The target is a bacterial TfoX N-terminal domain-containing protein.

Target sequence: MAYSEDIATHIRQALAHLPDVEEKKMFGGLAFMVNNKMCMTANANRMMCRIDPALHEEALQREGCTTVVMKGREYRGYVYIHADSLKTPADFDYWVSLAVDFNEKIKDA

Starting nanobody, numbered sequentially along the chain: QVQLQESGGGLVQAGGSLRLSCAVSGISVDELLVYWYRQAPGKQRELVAIIMGDGDPLYADSAKGRFTISRDNTKNTVYLQMDNLKPEDTAVYYCNAEYEYGNYWGQGTQVTVSS

Folding the sequences together gives this model.
């Protein structure tokens, strides 16, 4: 499996009430597209969230949250949350709410 | 201001190849989340590929194994190499780039696969 079915199921359920949600199997993960924009991904042992960049430093204070880094470049507004920090529905709800709030802020762009 | 300009579309026979370009100005391409989308007449726009920075690309199932997204930082350009093209790949192809709050679209480039 290229991604955790447990993480994917939680994200899917949390987004089920929204219009315009599409799931796309990607090499390396499952992307949740909301309003035609990447919103969240389920990966093998972590979840990626796009959040308001203004909240990035605050988000990093939570356990298991790290900045997305690709070839040495940090991406503000993109965070990984390790599966070990996603133990309860409340853990998921916090991150999902941040991702959905940001998606709503940028949906018409 | 950030601008995107696609090029490289055209008419090609089935089995052929095309390379689409998305030239970026106003920002370094390695800071962007870049999508390629396509839209055929009468159909919804669909994702083809995603690249963020130097990270590994992500592909939709319809593109996997035939299409390659890449970037060239010296030319500040993202490419979509399309091989073994089929008539069902006929569409207008769009690049879309995001940087924090910014969202930028190109004008689109037509790809027509005949035969």
């Amino acid at each position: 499996m290229a991604y955790s079915e447990d993480i994917a199921t939680h994200i899917r359920q949390a987004l089920a009430h929204l219009p315009d949600v599409e799931e796309k199997k990607m090499f390396g993960g499952l992307a949740f597209m909301v309003n035609n924009k990447m919103c969240m991904t389920a990966n093998a042992n972590r979840m990626m969230c796009r959040i308001d960049p203004a909240l990035h430093e605050e988000a990093l204070q939570r356990e298991g949250c790290t900045t997305v880094v690709m070839k040495g470049r940090e991406y503000r507004g993109y965070v990984y949350i390790h599966a070990d920090s996603l133990k309860t529905p409340a853990d998921f709800d916090y991150w999902v709410s941040l991702a959905v709030d940001f998606n709503e802020k940028i949906k018409d762009a | 201001q950030v601008q995107l300009q696609e090029s490289g579309g055209g008419l090609v026979q089935a089995g052929g190849s095309l390379r689409l370009s998305c030239a970026v100005s106003g920002i370094s391409v390695d800071e962007l989340l870049v999508y390629w989308y396509r839209q055929a007449p009468g159909k919804q726009r669909e994702l083809v590929a995603i690249i963020m920075g130097d990270g590994d690309p992500l592909y939709a199932d319809s593109a996997k194994g035939r299409f390659t997204i890449s970037r060239d930082n010296t030319k500040n350009t993202v490419y979509l190499q399309m091989d073994n093209l089929k008539p069902e790949d006929t569409a207008v192809y769009y690049c879309n780039a995001e940087y924090e709050y910014g969202n930028y679209w190109g004008q689109g480039t037509q790809v027509t696969v005949s035969s």

All structures and binding effects here were computed by a model, and none was measured.

The first trial put leucine in place of Gly55 and threonine in place of Leu58, both in the binder's CDR2, and the predicted binding verdict was a plain worsening. Gly55 had grazed the target's Met70, and Leu58 had rested against its Met26. The variant could not be placed reliably, so crowding at 55 and lost hydrophobic contact at 58 were only possible causes. The starting design remained the parent, the best so far and the base for the next swaps.

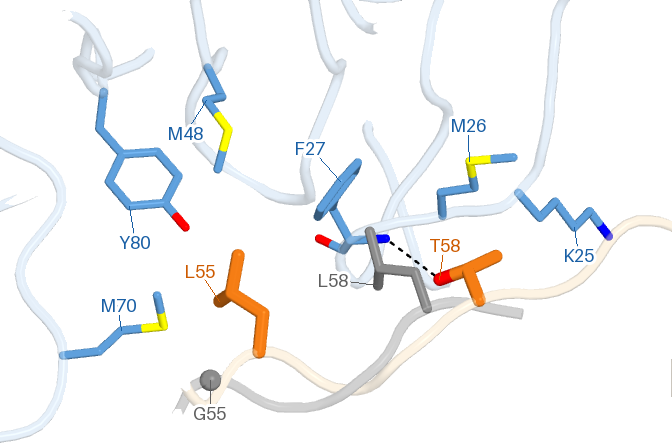
Leu55 and Thr58 near the target's Met26 and Met70, with old side chains gray, new ones orange and target residues blue. These views use one predicted model apiece and draw its polar contacts as dashes; the discussion ignores those that don't recur across predictions.

Arginine in place of Leu33 (CDR1) and aspartate in place of Glu98 (CDR3) left the predicted hold on the target far looser. Leu33 had leaned on the target's Tyr78, while Glu98 formed salt bridges with its Lys37 and Arg50. No dependable pose emerged, but an arginine so near those positive charges may have been repelled. Both swaps were dropped.

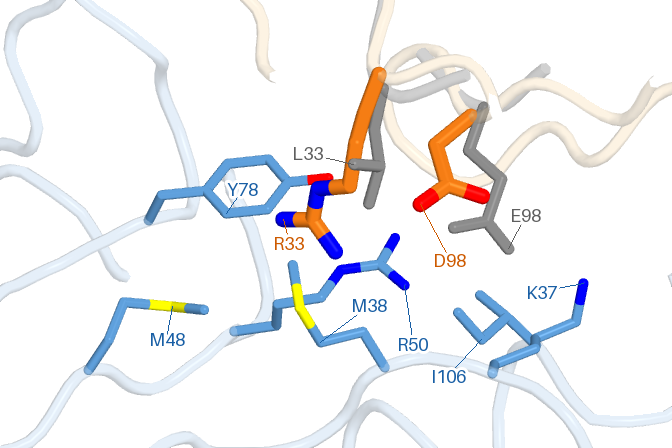
Arg33 and Asp98, overlaid on the parent's pose, with the target's Lys37, Arg50 and Tyr78.

Relative to the parent, glutamate in place of Asp54 (CDR2) with aspartate in place of Asn103 (CDR3) seemed, in the model, to strongly disfavor complex formation. Asp54 had touched the target's Lys71, and Asn103 had hydrogen-bonded to the backbone of its Ala109. Aspartate lacks asparagine's side-chain donor, but with the pose uncertain the cause stayed open. The parent was kept.

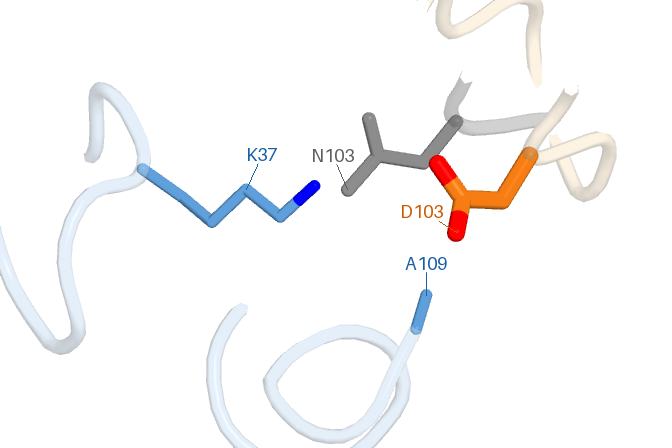
Asp103 with the target's Lys37 and Ala109.

With leucine in place of Glu31 (CDR1) and aspartate in place of Glu98, the binder's predicted affinity climbed. Leu31 lay against the target's Arg73, as the glutamate had, and the shorter Asp98 preserved the salt bridges to Lys37 and Arg50. Elsewhere, the binder's Arg45 and Trp105 gained polar contacts with the target's Asp108, and Asn103 reached the backbone of Ile106 while losing its packing against Ala109. This variant became the parent. Since it contained Asp98, Arg33 looked the likelier cause of the second trial's loss.

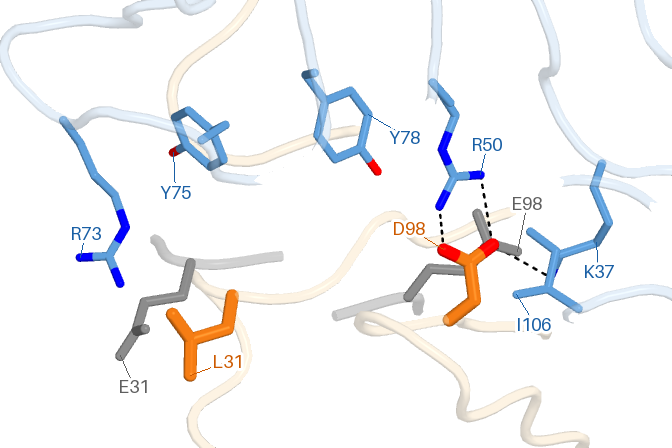
Leu31 and Asp98 with the target's Arg73, Lys37 and Arg50.

Serine in place of Asp30 and arginine in place of Tyr35, both in CDR1, probably left the binder holding far less tightly, by the model's estimate. Asp30 had formed a salt bridge with the target's Arg73. Tyr35 had lain along its Lys37 and hydrogen-bonded to Arg50 and the Met38 backbone. The complex was unresolved, but the swaps removed an acid and added a base opposite positive residues. Neither was retained.

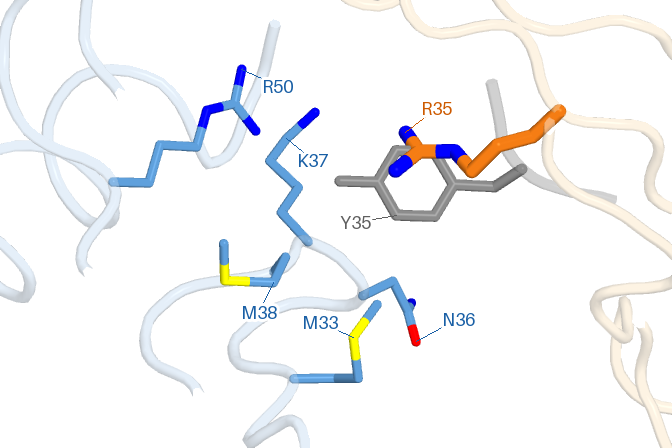
Arg35 with the target's Lys37, Met38 and Arg50.

Versus the parent, the variant with leucine in place of Tyr59 (CDR2) and lysine in place of Tyr101 (CDR3) was predicted to be the weaker binder. Position 59 had no lasting target contact either way. Tyr101 had hydrogen-bonded to the target's Asp52 and nestled against Pro53, Phe102 and Lys105, whereas Lys101 sat near the like charge of Lys105. The contacts with Asp108 also vanished. Repulsion may have contributed, and the variant was set aside.

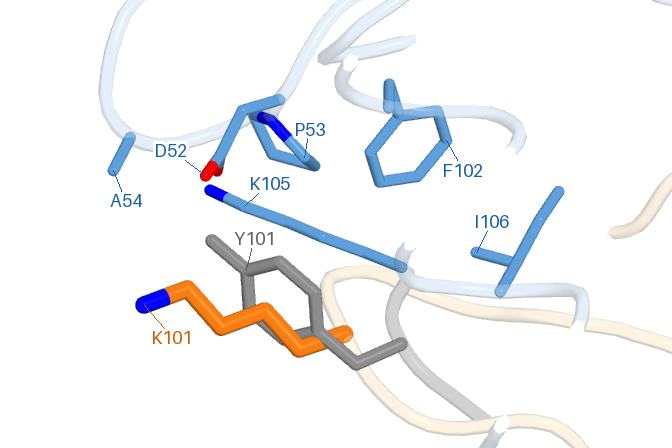
Lys101 with the target's Asp52, Phe102 and Lys105.

For threonine in place of Gly53 (CDR2) and glutamine in place of Tyr101, the computed verdict was much worse binding. Gly53 had only brushed the target's Tyr75, and a branched side chain might have distorted the loop there. Glutamine also removed the ring beside the target's Pro53 and Phe102. No trustworthy structure separated these possibilities, and the parent stood.

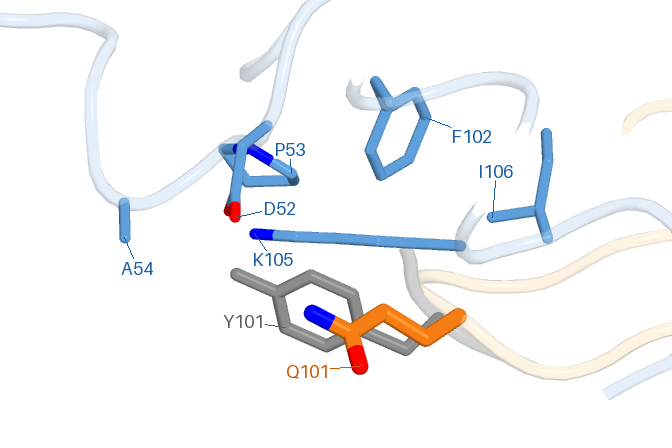
Gln101 with the target's Asp52, Pro53 and Phe102.

Leucine in place of Tyr35 and alanine in place of Gly55 left the modelled grip much looser. Leucine could not supply the tyrosine's hydrogen bonds to the target's Met38 and Arg50, and alanine added bulk near its Met70. Either might explain the loss, as the binding arrangement was uncertain. Both were discarded.

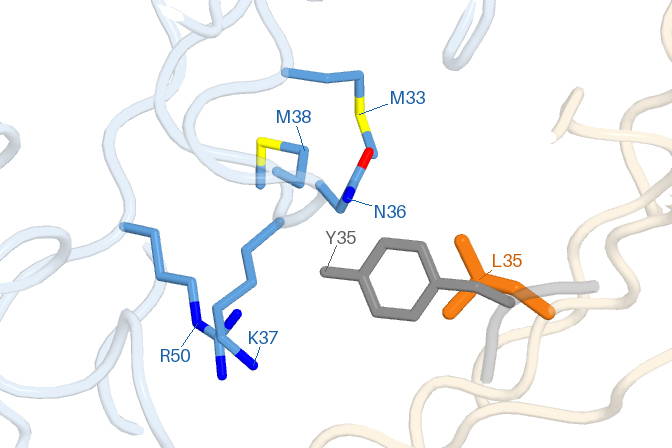
Leu35 with the target's Lys37, Met38 and Arg50.

Arginine in place of Glu100 and leucine in place of Tyr101, both in CDR3, seemed to leave predicted complex formation about unaffected. Glu100 had touched the target's Pro53, while Arg100 approached the like-charged Arg76. Leu101 kept contact with Phe102 and Lys105 but lost the hydrogen bond to Asp52, suggesting that this bond was dispensable. The parent did not change.

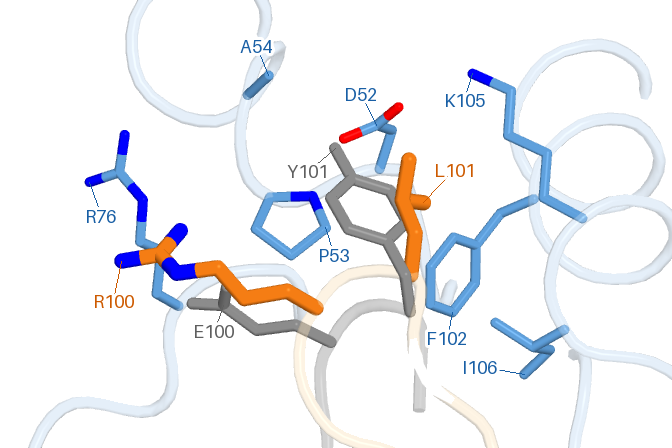
Arg100 and Leu101 with the target's Arg76, Phe102 and Lys105.

With phenylalanine in place of Leu33 and leucine in place of Met52 (CDR2), predicted affinity fell sharply. Leu33 had rested against the target's Arg50, whereas Phe33 met Met70, Tyr75 and Tyr78. Leu52 kept the methionine's contact with Met70 but lost Tyr78. Farther away, the binder's Arg45, Glu100 and Tyr101 each lost an interaction, although others appeared. The larger ring may have shifted how the binder sat, and the pair was rejected.

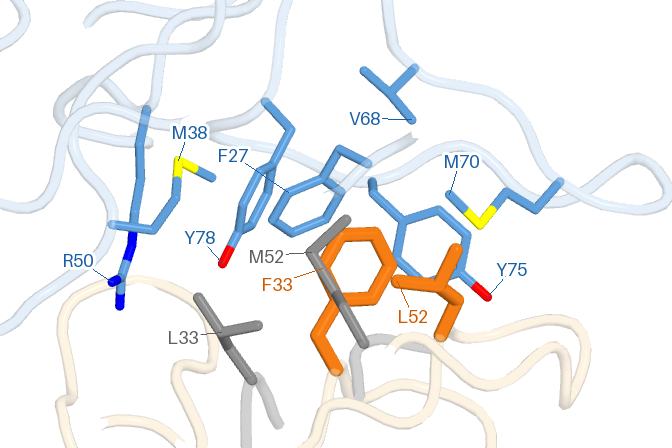
Phe33 and Leu52 with the target's Met70, Tyr75 and Tyr78.

Leucine in place of Gly53 and methionine in place of Asp98 probably left binding far weaker, according to the model. No convincing pose was found. Neutral methionine could not form salt bridges with the target's Lys37 and Arg50, and leucine may have crowded its Tyr75. Neither swap went forward.

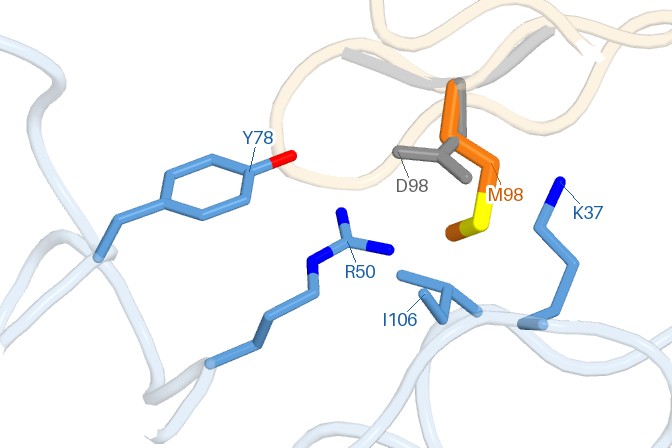
Met98, overlaid on the parent's pose, with the target's Lys37 and Arg50.

The variant with glutamate in place of Leu33 and arginine in place of Asn103 was predicted to be a much weaker binder than the parent. Asn103 had hydrogen-bonded to the target's Lys37 and Ile106 backbone, so arginine risked repelling that lysine. Glutamate might have been expected to suit the target's Arg50, but it replaced a hydrophobic contact. The pose was too uncertain to assign blame, and the parent stayed.

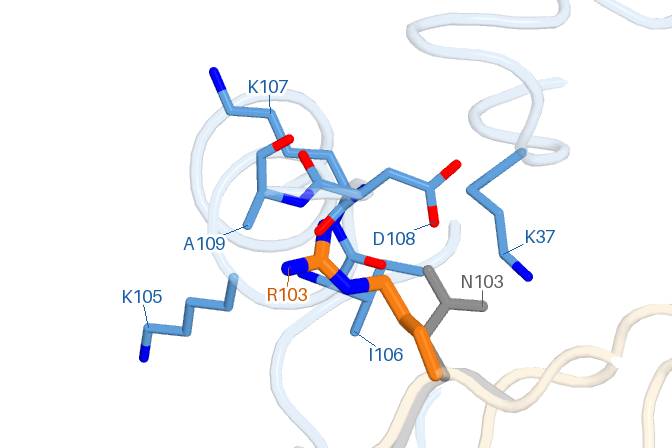
Arg103, overlaid on the parent's pose, with the target's Lys37 and Ile106.

With leucine in place of Tyr35 and phenylalanine in place of Ile50 (CDR2), the predicted verdict was a large worsening. Ile50 had sat against the target's Met33, where a ring might not fit. The model could not settle on a complex, as in the earlier trial that gave up Tyr35's hydrogen bonds for leucine. The swaps were abandoned.

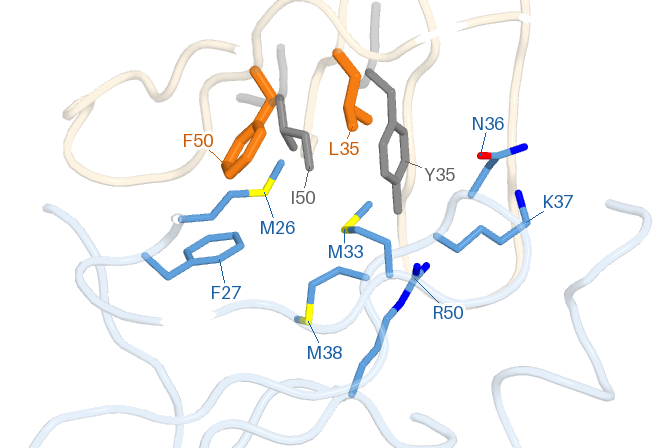
Leu35 and Phe50 with the target's Met33, Met38 and Arg50.

Aspartate in place of Leu33 and tryptophan in place of Tyr101 left the computed hold far looser, with no reliable placement. Another charged residue had replaced the leucine beside the target's Arg50, and tryptophan may have been too bulky near its Pro53 and Phe102. The parent was retained.

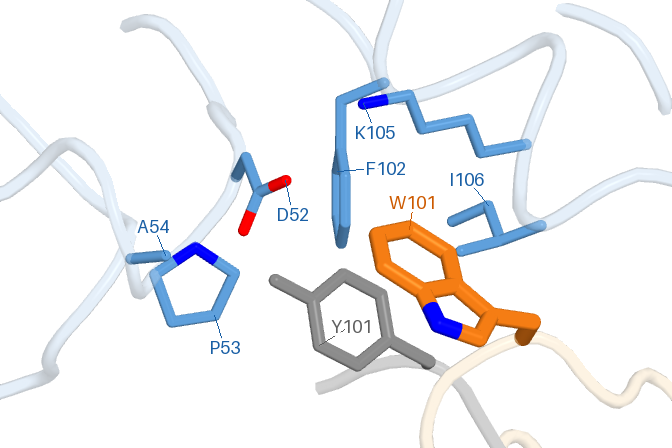
Trp101 with the target's Asp52, Pro53 and Phe102.

Glutamate in place of Asp30 and phenylalanine in place of Met52 seemed to favor complex formation in the prediction. Glu30 kept the salt bridge with the target's Arg73 and added a backbone hydrogen bond with Tyr75. Phe52 touched Tyr75 as well as Met70 and Tyr78, plausibly filling that hydrophobic patch better than methionine. The credit could not be divided, and both swaps entered the new parent.

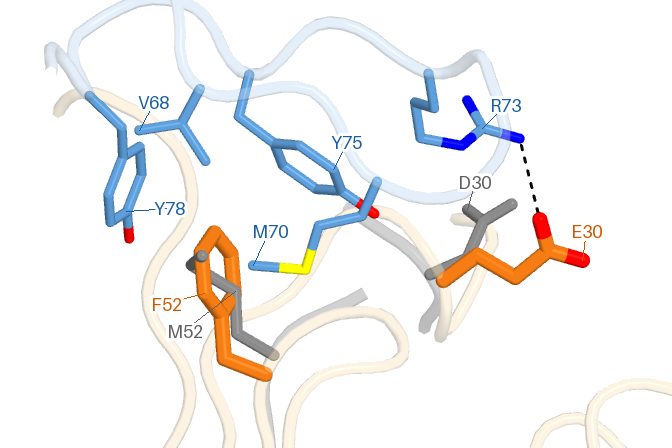
Glu30 and Phe52 with the target's Met70, Arg73, Tyr75 and Tyr78.

With isoleucine in place of Tyr35 and phenylalanine in place of Tyr101, modelled affinity dropped steeply and the pose became uncertain. Both swaps removed a hydrogen-bonding hydroxyl. Since Leu101 had been tolerated without one, losing Tyr35's bonds to the target's Met38 and Arg50 was the likelier cause. Neither swap was kept.

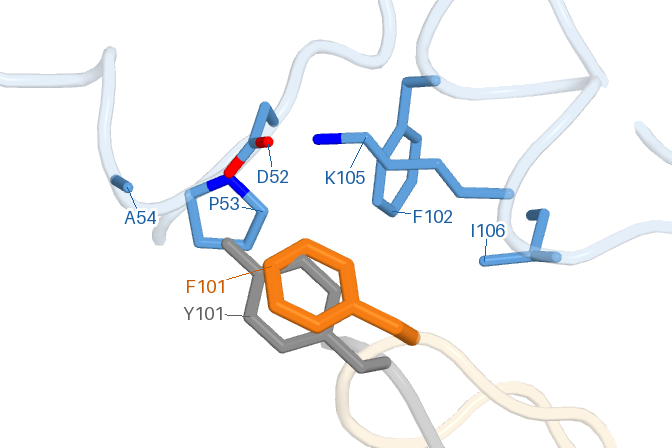
Phe101, overlaid on the parent's pose, with the target's Asp52, Pro53 and Phe102.

Serine in place of Tyr101 and serine in place of Asn103 probably left the binder holding more tightly, as computed. Ser101 merely skimmed the target's Asp52, Pro53, Phe102 and Ile106. Ser103 kept the hydrogen bond to Lys37 and touched Ala109, giving up bonds to Asp108 and Ile106. The binder's Trp105 also lost Asp108, while Leu33, Asp98 and Glu100 gained contact with the target's Tyr78, Arg50 and Arg76, respectively. Smaller side chains may have let CDR3 settle closer, though the contacts did not clearly explain the gain. Both swaps were kept.

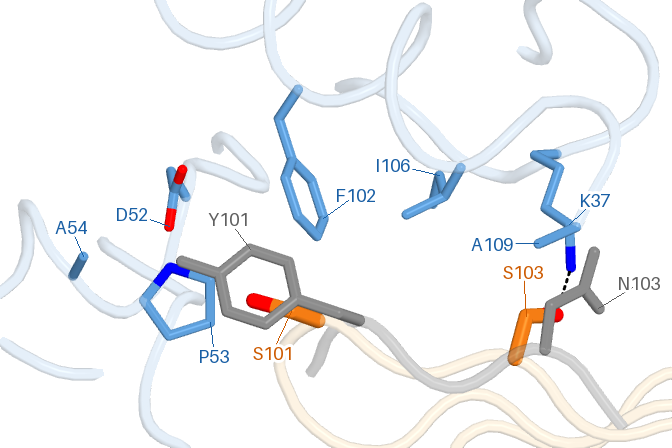
Ser101 and Ser103 with the target's Lys37, Pro53, Phe102 and Ala109.

That variant was the best overall, carrying Glu30, Leu31, Phe52, Asp98, Ser101 and Ser103. Its interface was confidently modelled, and its predicted binding was far better than the starting design's.

Final sequence: QVQLQESGGGLVQAGGSLRLSCAVSGISVELLLVYWYRQAPGKQRELVAIIFGDGDPLYADSAKGRFTISRDNTKNTVYLQMDNLKPEDTAVYYCNADYESGSYWGQGTQVTVSS

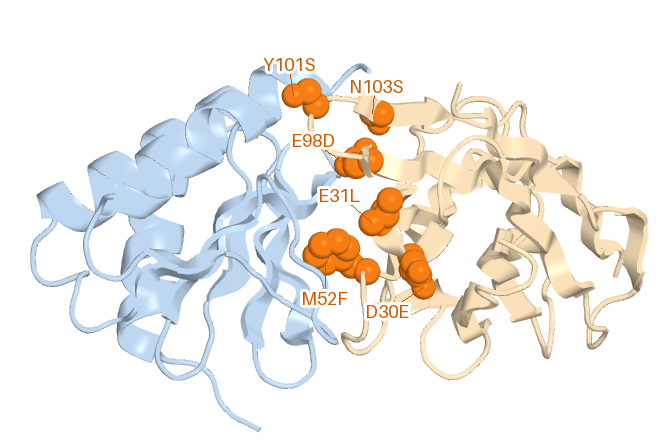
The final complex, with the target pale blue, the binder pale orange and side chains that differ from the start as orange spheres.

For this target, the predictions favored acidic binder residues opposite its positive charges: glutamate at 30 for Arg73, and aspartate at 98 for Lys37 and Arg50. They favored tyrosine at 35, hydrogen-bonding to the target's Arg50 and Met38 backbone, and phenylalanine at 52 against its Met70, Tyr75 and Tyr78. Aliphatic side chains at binder positions 31, 33, 50 and 58 supplied further packing, and small serines suited 101 and 103 when introduced together.

The predictions argued against replacing the binder's Tyr35, putting a charge or a ring at 33, neutralizing 30 or 98, enlarging the glycines at 53 and 55, and placing lysine at 101 or a charge at 103. Because every trial paired its swaps, each of these single-position preferences remained an inference.